# Reshaping a minibinder for a metal-sulfur cluster assembly factor

The target is a bacterial metal-sulfur cluster assembly factor.

Target sequence: MPMNEEQIMTALEEVIDPEIGINIVDLGLVYGIEDKGNGNVVVEMTLTIPECPLVDQIVADVKKAAESVEEIEQAEVKLVFEPKWTPALISDDAREQIRARQMSAT

Starting binder sequence: NSAYEEEFEFMFEYLLRRFERYRYLVENYEKLSKEELKKVYNDLMDYIFFLDLYFKRSGDERFKKLREKYEKLKEKAKRILESQ

Here is the predicted structure of the unmutated complex.
Amino acid sequence: MPMNEEQIMTALEEVIDPEIGINIVDLGLVYGIEDKGNGNVVVEMTLTIPECPLVDQIVADVKKAAESVEEIEQAEVKLVFEPKWTPALISDDAREQIRARQMSAT
Amino acid sequence: NSAYEEEFEFMFEYLLRRFERYRYLVENYEKLSKEELKKVYNDLMDYIFFLDLYFKRSGDERFKKLREKYEKLKEKAKRILESQ
Repeated sequence: MPMNEEQIMTALEEVIDPEIGINIVDLGLVYGIEDKGNGNVVVEMTLTIPECPLVDQIVADVKKAAESVEEIEQAEVKLVFEPKWTPALISDDAREQIRARQMSAT
Repeated sequence: NSAYEEEFEFMFEYLLRRFERYRYLVENYEKLSKEELKKVYNDLMDYIFFLDLYFKRSGDERFKKLREKYEKLKEKAKRILESQ
């Protein structure tokens, strides 16, 4: 486990999924952070939609956010599609946000 | 075929199975607390959002048709909640 996984997760809360407008941590897209040692980490994550033309943007944003944490020298992003992501992984607070936005948009 | 087609197929099957579970719960609402039924209602709203998104991204009419079934079930749950 990275020495400061909590700081990395907090930084990742700044990365927004452009399809949904909610940060990737609250969407349950971050499956884990692997400490490779010497300030090197791997962020294991998935996508809500595998067909995403903005995937390179999201990956770049994740890398940048993780590397903003002082102890981190380099972050790599590992996209995985197992276990399968489902909406059940979204935090309760984020679900409320999505519902509120959709209701007021009609 | 691509991994994207496989992922959309997985998501459709997942949401179809969830629909059957939610239908059972709504049909047996007397076995649920009001709070449990509210959670079912909220889950239905959440999945309607994603069904719409997946229809827009895939063009697969099955998502649109399943969304319609979810909408009807959501309205049934809402009427039950309002009666309590």

The structures here are computed, so every effect on binding is a prediction rather than a measurement.

## 1. Phe10Tyr

Phe10, in the binder's first helix, rests against the target's Lys84 and Thr86. Replacing it with tyrosine leaves predicted binding about the same, and the starting design remains the current lead. Tyr10 keeps only the Lys84 contact, but gains elsewhere, including a salt bridge from binder Glu6 to target Lys84, may compensate.

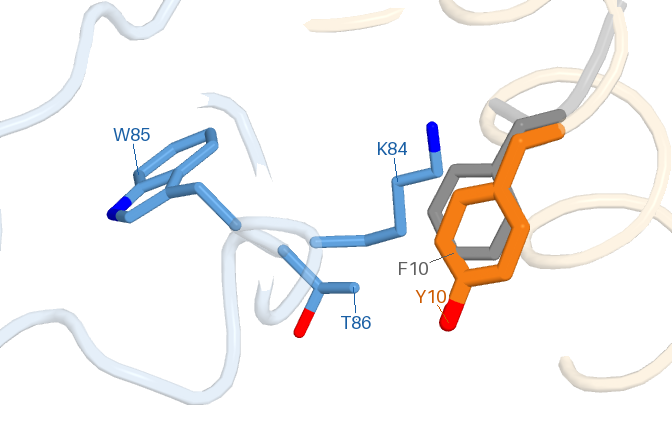
Phe10Tyr beside target Lys84, Trp85 and Thr86, with the old side chain gray, the new one orange and target residues blue. Throughout, dashed lines are the polar contacts of just the one model drawn; a bond that most other predictions lack is treated as absent in the text.

## 2. Glu7Gln

In the same helix, Glu7 touches target Pro50 and forms a salt bridge with Lys84. Glutamine here is predicted to strengthen binding and is carried forward. Gln7 trades the salt bridge for a hydrogen bond to the target's Trp85 backbone. Its amide can donate hydrogen bonds, which may suit this spot better than a charge.

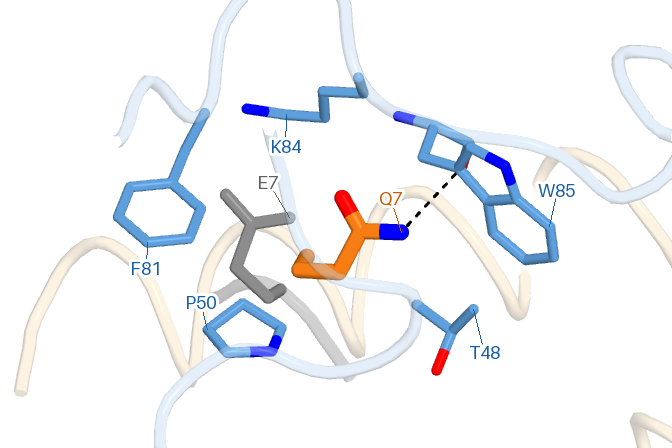
Glu7Gln among target Pro50, Lys84 and Trp85.

## 3. Ala3Val and Phe10Met

Binder Ala3 contacts target Phe81, while Phe10 meets target Lys84 and Thr86. The calculation strongly disfavors this pair of substitutions. Val3 finds no steady partner, Met10 loses Thr86, and binder Gln7 loses its hydrogen bond. The first helix may sit differently, though either substitution could be responsible.

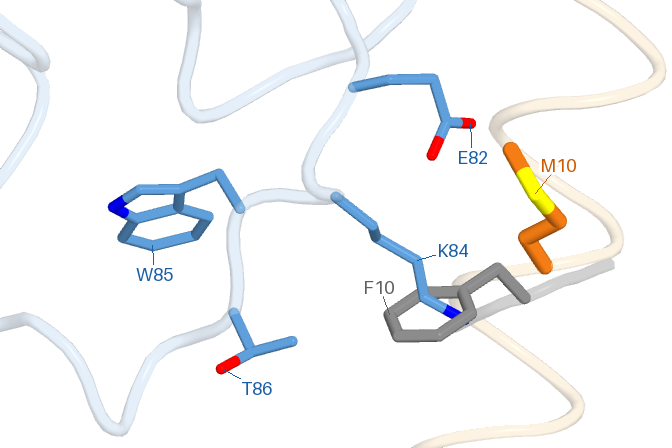
Phe10Met near target Lys84, Trp85 and Thr86.

## 4. Asp46Arg, Tyr47Lys and Phe50Leu

On the binder's second helix, Asp46 pairs with target Arg95 and Arg99, and Tyr47 leans on target Pro87. Phe50 sits among target Ile20, Trp85, Pro87, Ile90 and Ile98.

This variant is a far poorer predicted binder and cannot be placed reliably on the target. Adding positive charges near arginines while shrinking a hydrophobic anchor is a plausible cause.

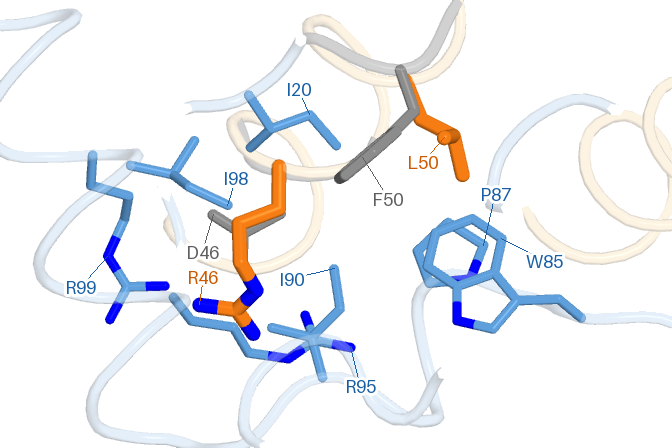
Phe50Leu and Asp46Arg overlaid on the earlier design's pose, near target Trp85, Pro87, Arg95 and Arg99.

## 5. Phe49Tyr, Leu53Val and Tyr54Phe

Further along that helix, Phe49 contacts target Ile20, Ile98 and Gln102. Leu53 and Tyr54 meet target Ile49, and Tyr54 also hydrogen bonds to the target's Thr48 backbone.

Together, the substitutions are predicted to weaken binding. Tyr49 gains a hydrogen bond to the Ile20 backbone, but Val53 only grazes Ile20, Phe54 lacks the hydroxyl that reached Thr48, and binder Gln7 loses its hydrogen bond. The losses seem to outweigh the gain.

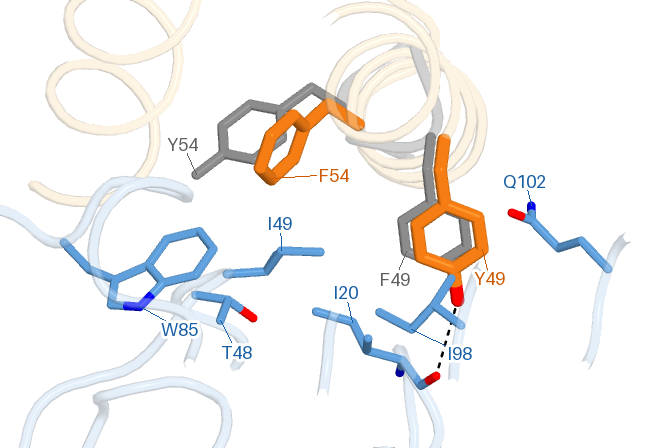
Phe49Tyr and Tyr54Phe with target Ile20, Thr48, Ile49 and Ile98.

## 6. Asp46Glu

This substitution lengthens the binder acid that forms salt bridges with target Arg95 and Arg99. It is favored by the calculation, and the variant becomes the current lead. Glu46 keeps both bridges, while binder Asp43 loses Arg95 and Phe50 loses target Ile20. Longer reach may improve the pairing geometry, but the contacts alone do not explain the gain.

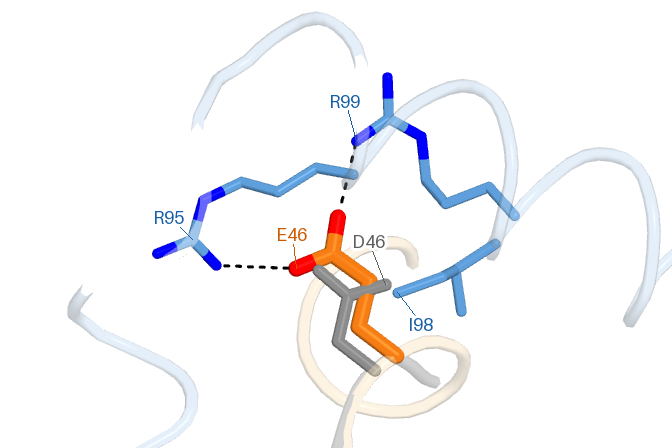
Asp46Glu facing target Arg95, Ile98 and Arg99.

## 7. Ala3Glu, Gln7Met and Tyr41Phe

Binder Ala3 touches target Phe81, Gln7 engages target Pro50 and the Trp85 backbone, and the second helix's Tyr41 makes no lasting target contact. Changing all three is predicted to weaken binding greatly. Glu3 still meets Phe81 and Phe41 stays unengaged. Met7 lies against Pro50 and Phe81 but gives up the hydrogen bond, making it a likely, though unproven, cause.

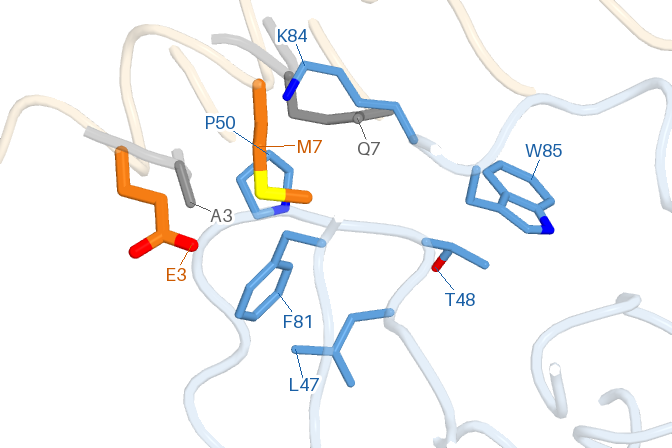
Gln7Met and Ala3Glu near target Pro50, Phe81 and Trp85.

## 8. Glu6Lys, Glu46Gln and Phe50Met

Binder Glu6 lies near the like-charged target Glu82, Glu46 bridges the target arginines, and Phe50 nestles against target Trp85, Pro87, Ile90 and Ile98. The variant is heavily disfavored by the calculation, with no dependable bound arrangement. Any relief of repulsion at position 6 is probably overwhelmed by losing the acid, the ring or both.

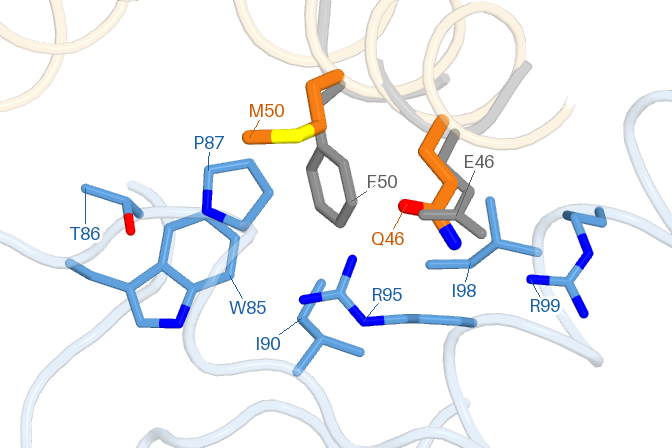
Phe50Met and Glu46Gln overlaid on the earlier design's pose, near target Trp85, Ile90, Arg95 and Arg99.

## 9. Tyr14Trp and Met45Ile

Tyr14 on the first helix touches target Thr86, and Met45 on the second meets target Arg99 and Gln102. The resulting variant is a better predicted binder, so both substitutions stay. Trp14 spreads across target Thr86, Pro87 and Ala88, while Ile45 keeps methionine's partners. The broader ring is an appealing explanation, but neither change is tested alone.

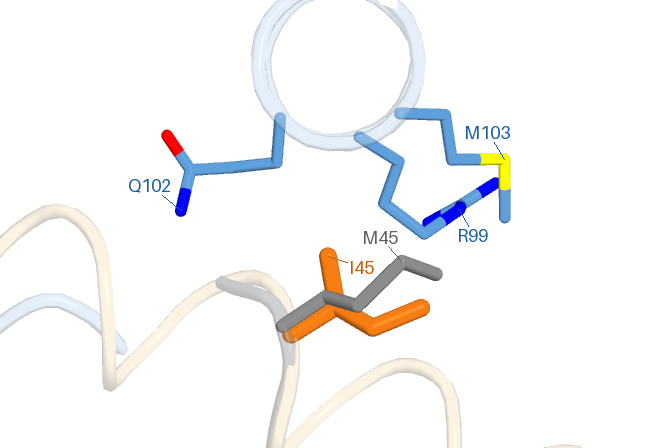
Met45Ile beside target Arg99, Gln102 and Met103.

## 10. Tyr47Arg

Binder Tyr47 lies against target Pro87. Arginine in its place is predicted to weaken binding sharply, and no trustworthy pose emerges. Aromatic rings stack well on proline, and a positive charge may be repelled by target Arg95. Both ideas also fit the earlier variant containing Lys47.

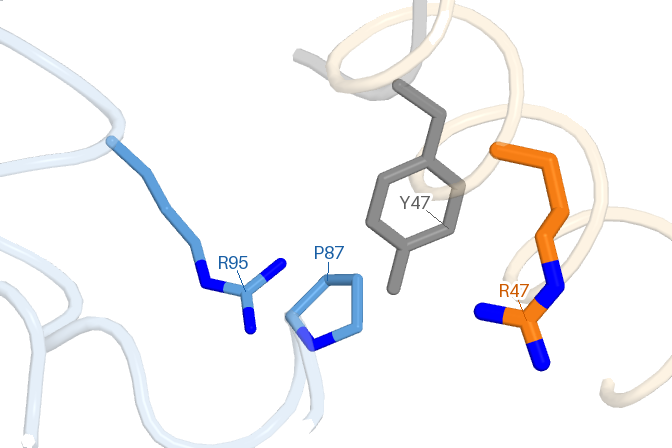
Tyr47Arg with target Pro87 and Arg95.

## 11. Tyr54Leu

Binder Tyr54 contacts target Ile49 and hydrogen bonds to the Thr48 backbone. The calculation disfavors leucine here. Leu54 retains Ile49 but cannot make that bond, and binder Gln7 and Met11 lose their hold on target Trp85. Hydrophobic contact alone appears not to replace tyrosine.

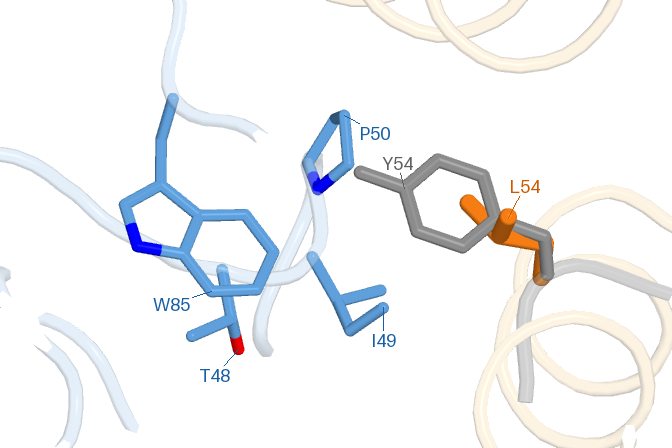
Tyr54Leu near target Thr48, Ile49 and Trp85.

## 12. Glu46Met and Tyr54Arg

Binder Glu46 pairs with target Arg95 and Arg99, while Tyr54 engages target Thr48 and Ile49. Replacing both yields a poorer predicted binder. Arg54 preserves tyrosine's contacts, including the hydrogen bond, whereas Met46 touches target Pro87, Ile90, Arg95 and Ile98 without salt bridges. The missing acid is the likelier cost, although losing the ring could contribute.

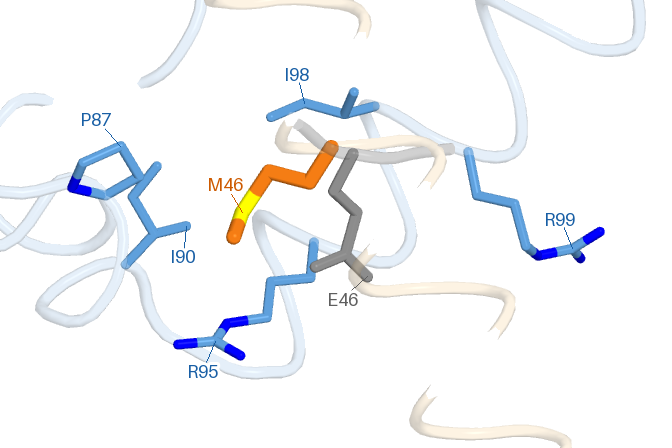
Glu46Met among target Pro87, Ile90, Arg95, Ile98 and Arg99.

## 13. Tyr4Ala, Leu53Phe and Arg57Lys

Binder Tyr4 touches target Pro50. On the second helix, Leu53 meets target Glu19, Ile20 and Ile49, while Arg57 contacts Ile49 and forms salt bridges with target Glu19 and Glu51.

This combination is predicted to strengthen binding and becomes the current lead. Phe53 adds target Thr48 to leucine's contacts, Lys57 keeps the Glu19 bridge, and Ala4 only brushes the surface. Binder Asp43 also regains target Arg95. Fuller packing by Phe53 may help, but its share cannot be separated from the others.

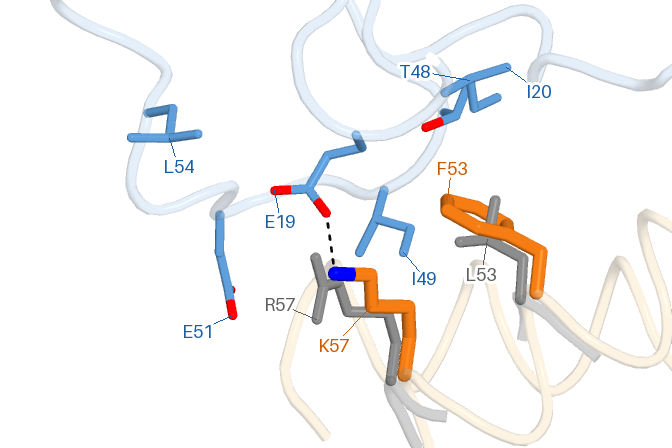
Leu53Phe and Arg57Lys beside target Glu19, Ile20, Thr48, Ile49 and Glu51.

## 14. Ala3Arg

Binder Ala3 now touches target Pro50 and makes a backbone hydrogen bond to Glu51. With arginine, predicted binding is essentially unchanged, and the current lead stands. Arg3 keeps both interactions and adds target Phe81. A bond made through the backbone may explain the tolerance for a longer side chain.

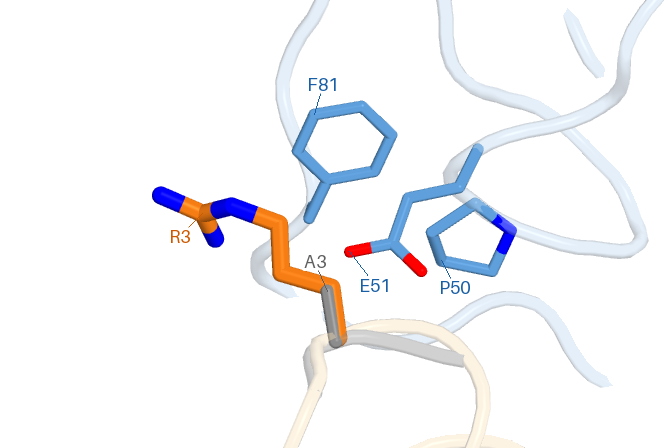
Ala3Arg near target Pro50, Glu51 and Phe81.

## 15. Asn42Tyr

Asn42, on the binder's second helix, rests against target Arg99. The calculation is largely indifferent to tyrosine, so asparagine stays. Tyr42 meets the same arginine, while binder Ile45 loses target Met103. The extra bulk apparently buys little.

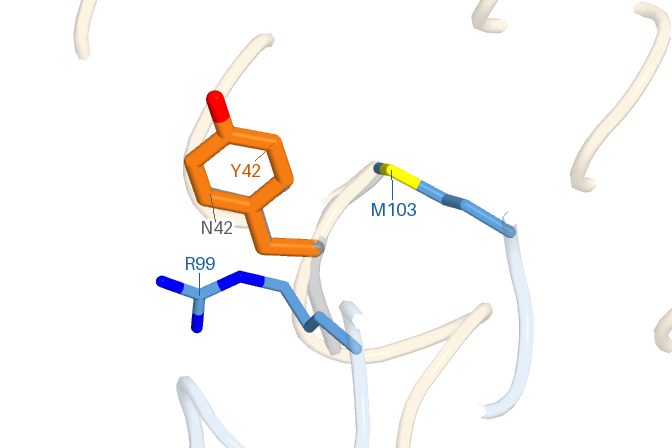
Asn42Tyr with target Arg99 and Met103.

## 16. Trp14Val, Phe50Ile and Lys57Tyr

Binder Trp14 covers target Thr86 through Ala88, Phe50 fills the hydrophobic patch around target Ile90, and Lys57 pairs with target Glu19. This variant is a much poorer predicted binder, and its placement is uncertain. Removing large rings and a charge probably strips away too much of the interface, though no single substitution can be blamed.

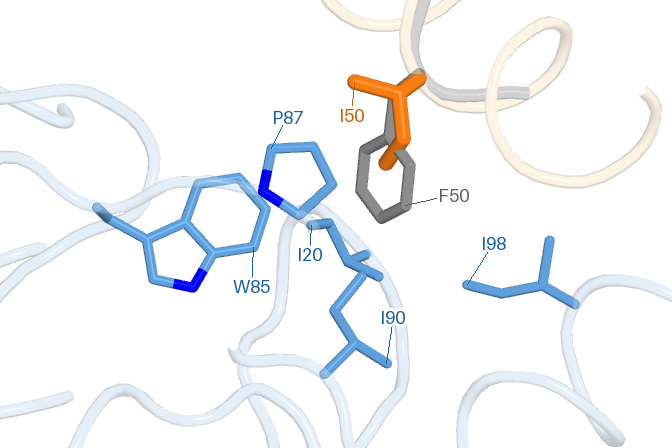
Phe50Ile among target Ile20, Trp85, Pro87, Ile90 and Ile98.

## What this target wants from a binder

The best design is variant 13, a far better predicted binder than the start, with a confidently modeled interface. It carries Tyr4Ala, Glu7Gln, Tyr14Trp, Met45Ile, Asp46Glu, Leu53Phe and Arg57Lys.

Final binder sequence: NSAAEEQFEFMFEWLLRRFERYRYLVENYEKLSKEELKKVYNDLIEYIFFLDFYFKKSGDERFKKLREKYEKLKEKAKRILESQ

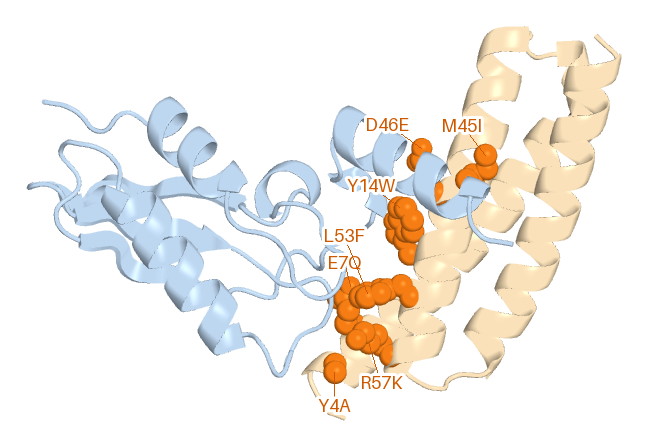
The final complex, with the target pale blue, the binder pale orange and side chains that differ from the start as orange spheres.

The predictions favor an aromatic surface supported by well-placed polar groups. The clearest evidence comes from single substitutions, which support binder Gln7 at the target's Trp85 backbone, Glu46 at target Arg95 and Arg99, Tyr47 against target Pro87, and Tyr54 at the target's Thr48 backbone.

Combined substitutions give less direct support to binder Phe50 in the hydrophobic patch, Trp14 over target Thr86 through Ala88, Phe53 beside target Ile20 and Ile49, and a positive residue at 57 facing target Glu19. Tyr10, Arg3 and Tyr42 in the binder are tolerated without predicted benefit.

The calculations argue against removing the acid at binder position 46, putting a positive charge at 47, or giving up the hydrogen bonds from 7 and 54. They also favor keeping Phe50: every variant replacing it loses a reliable pose, although each carries other substitutions too.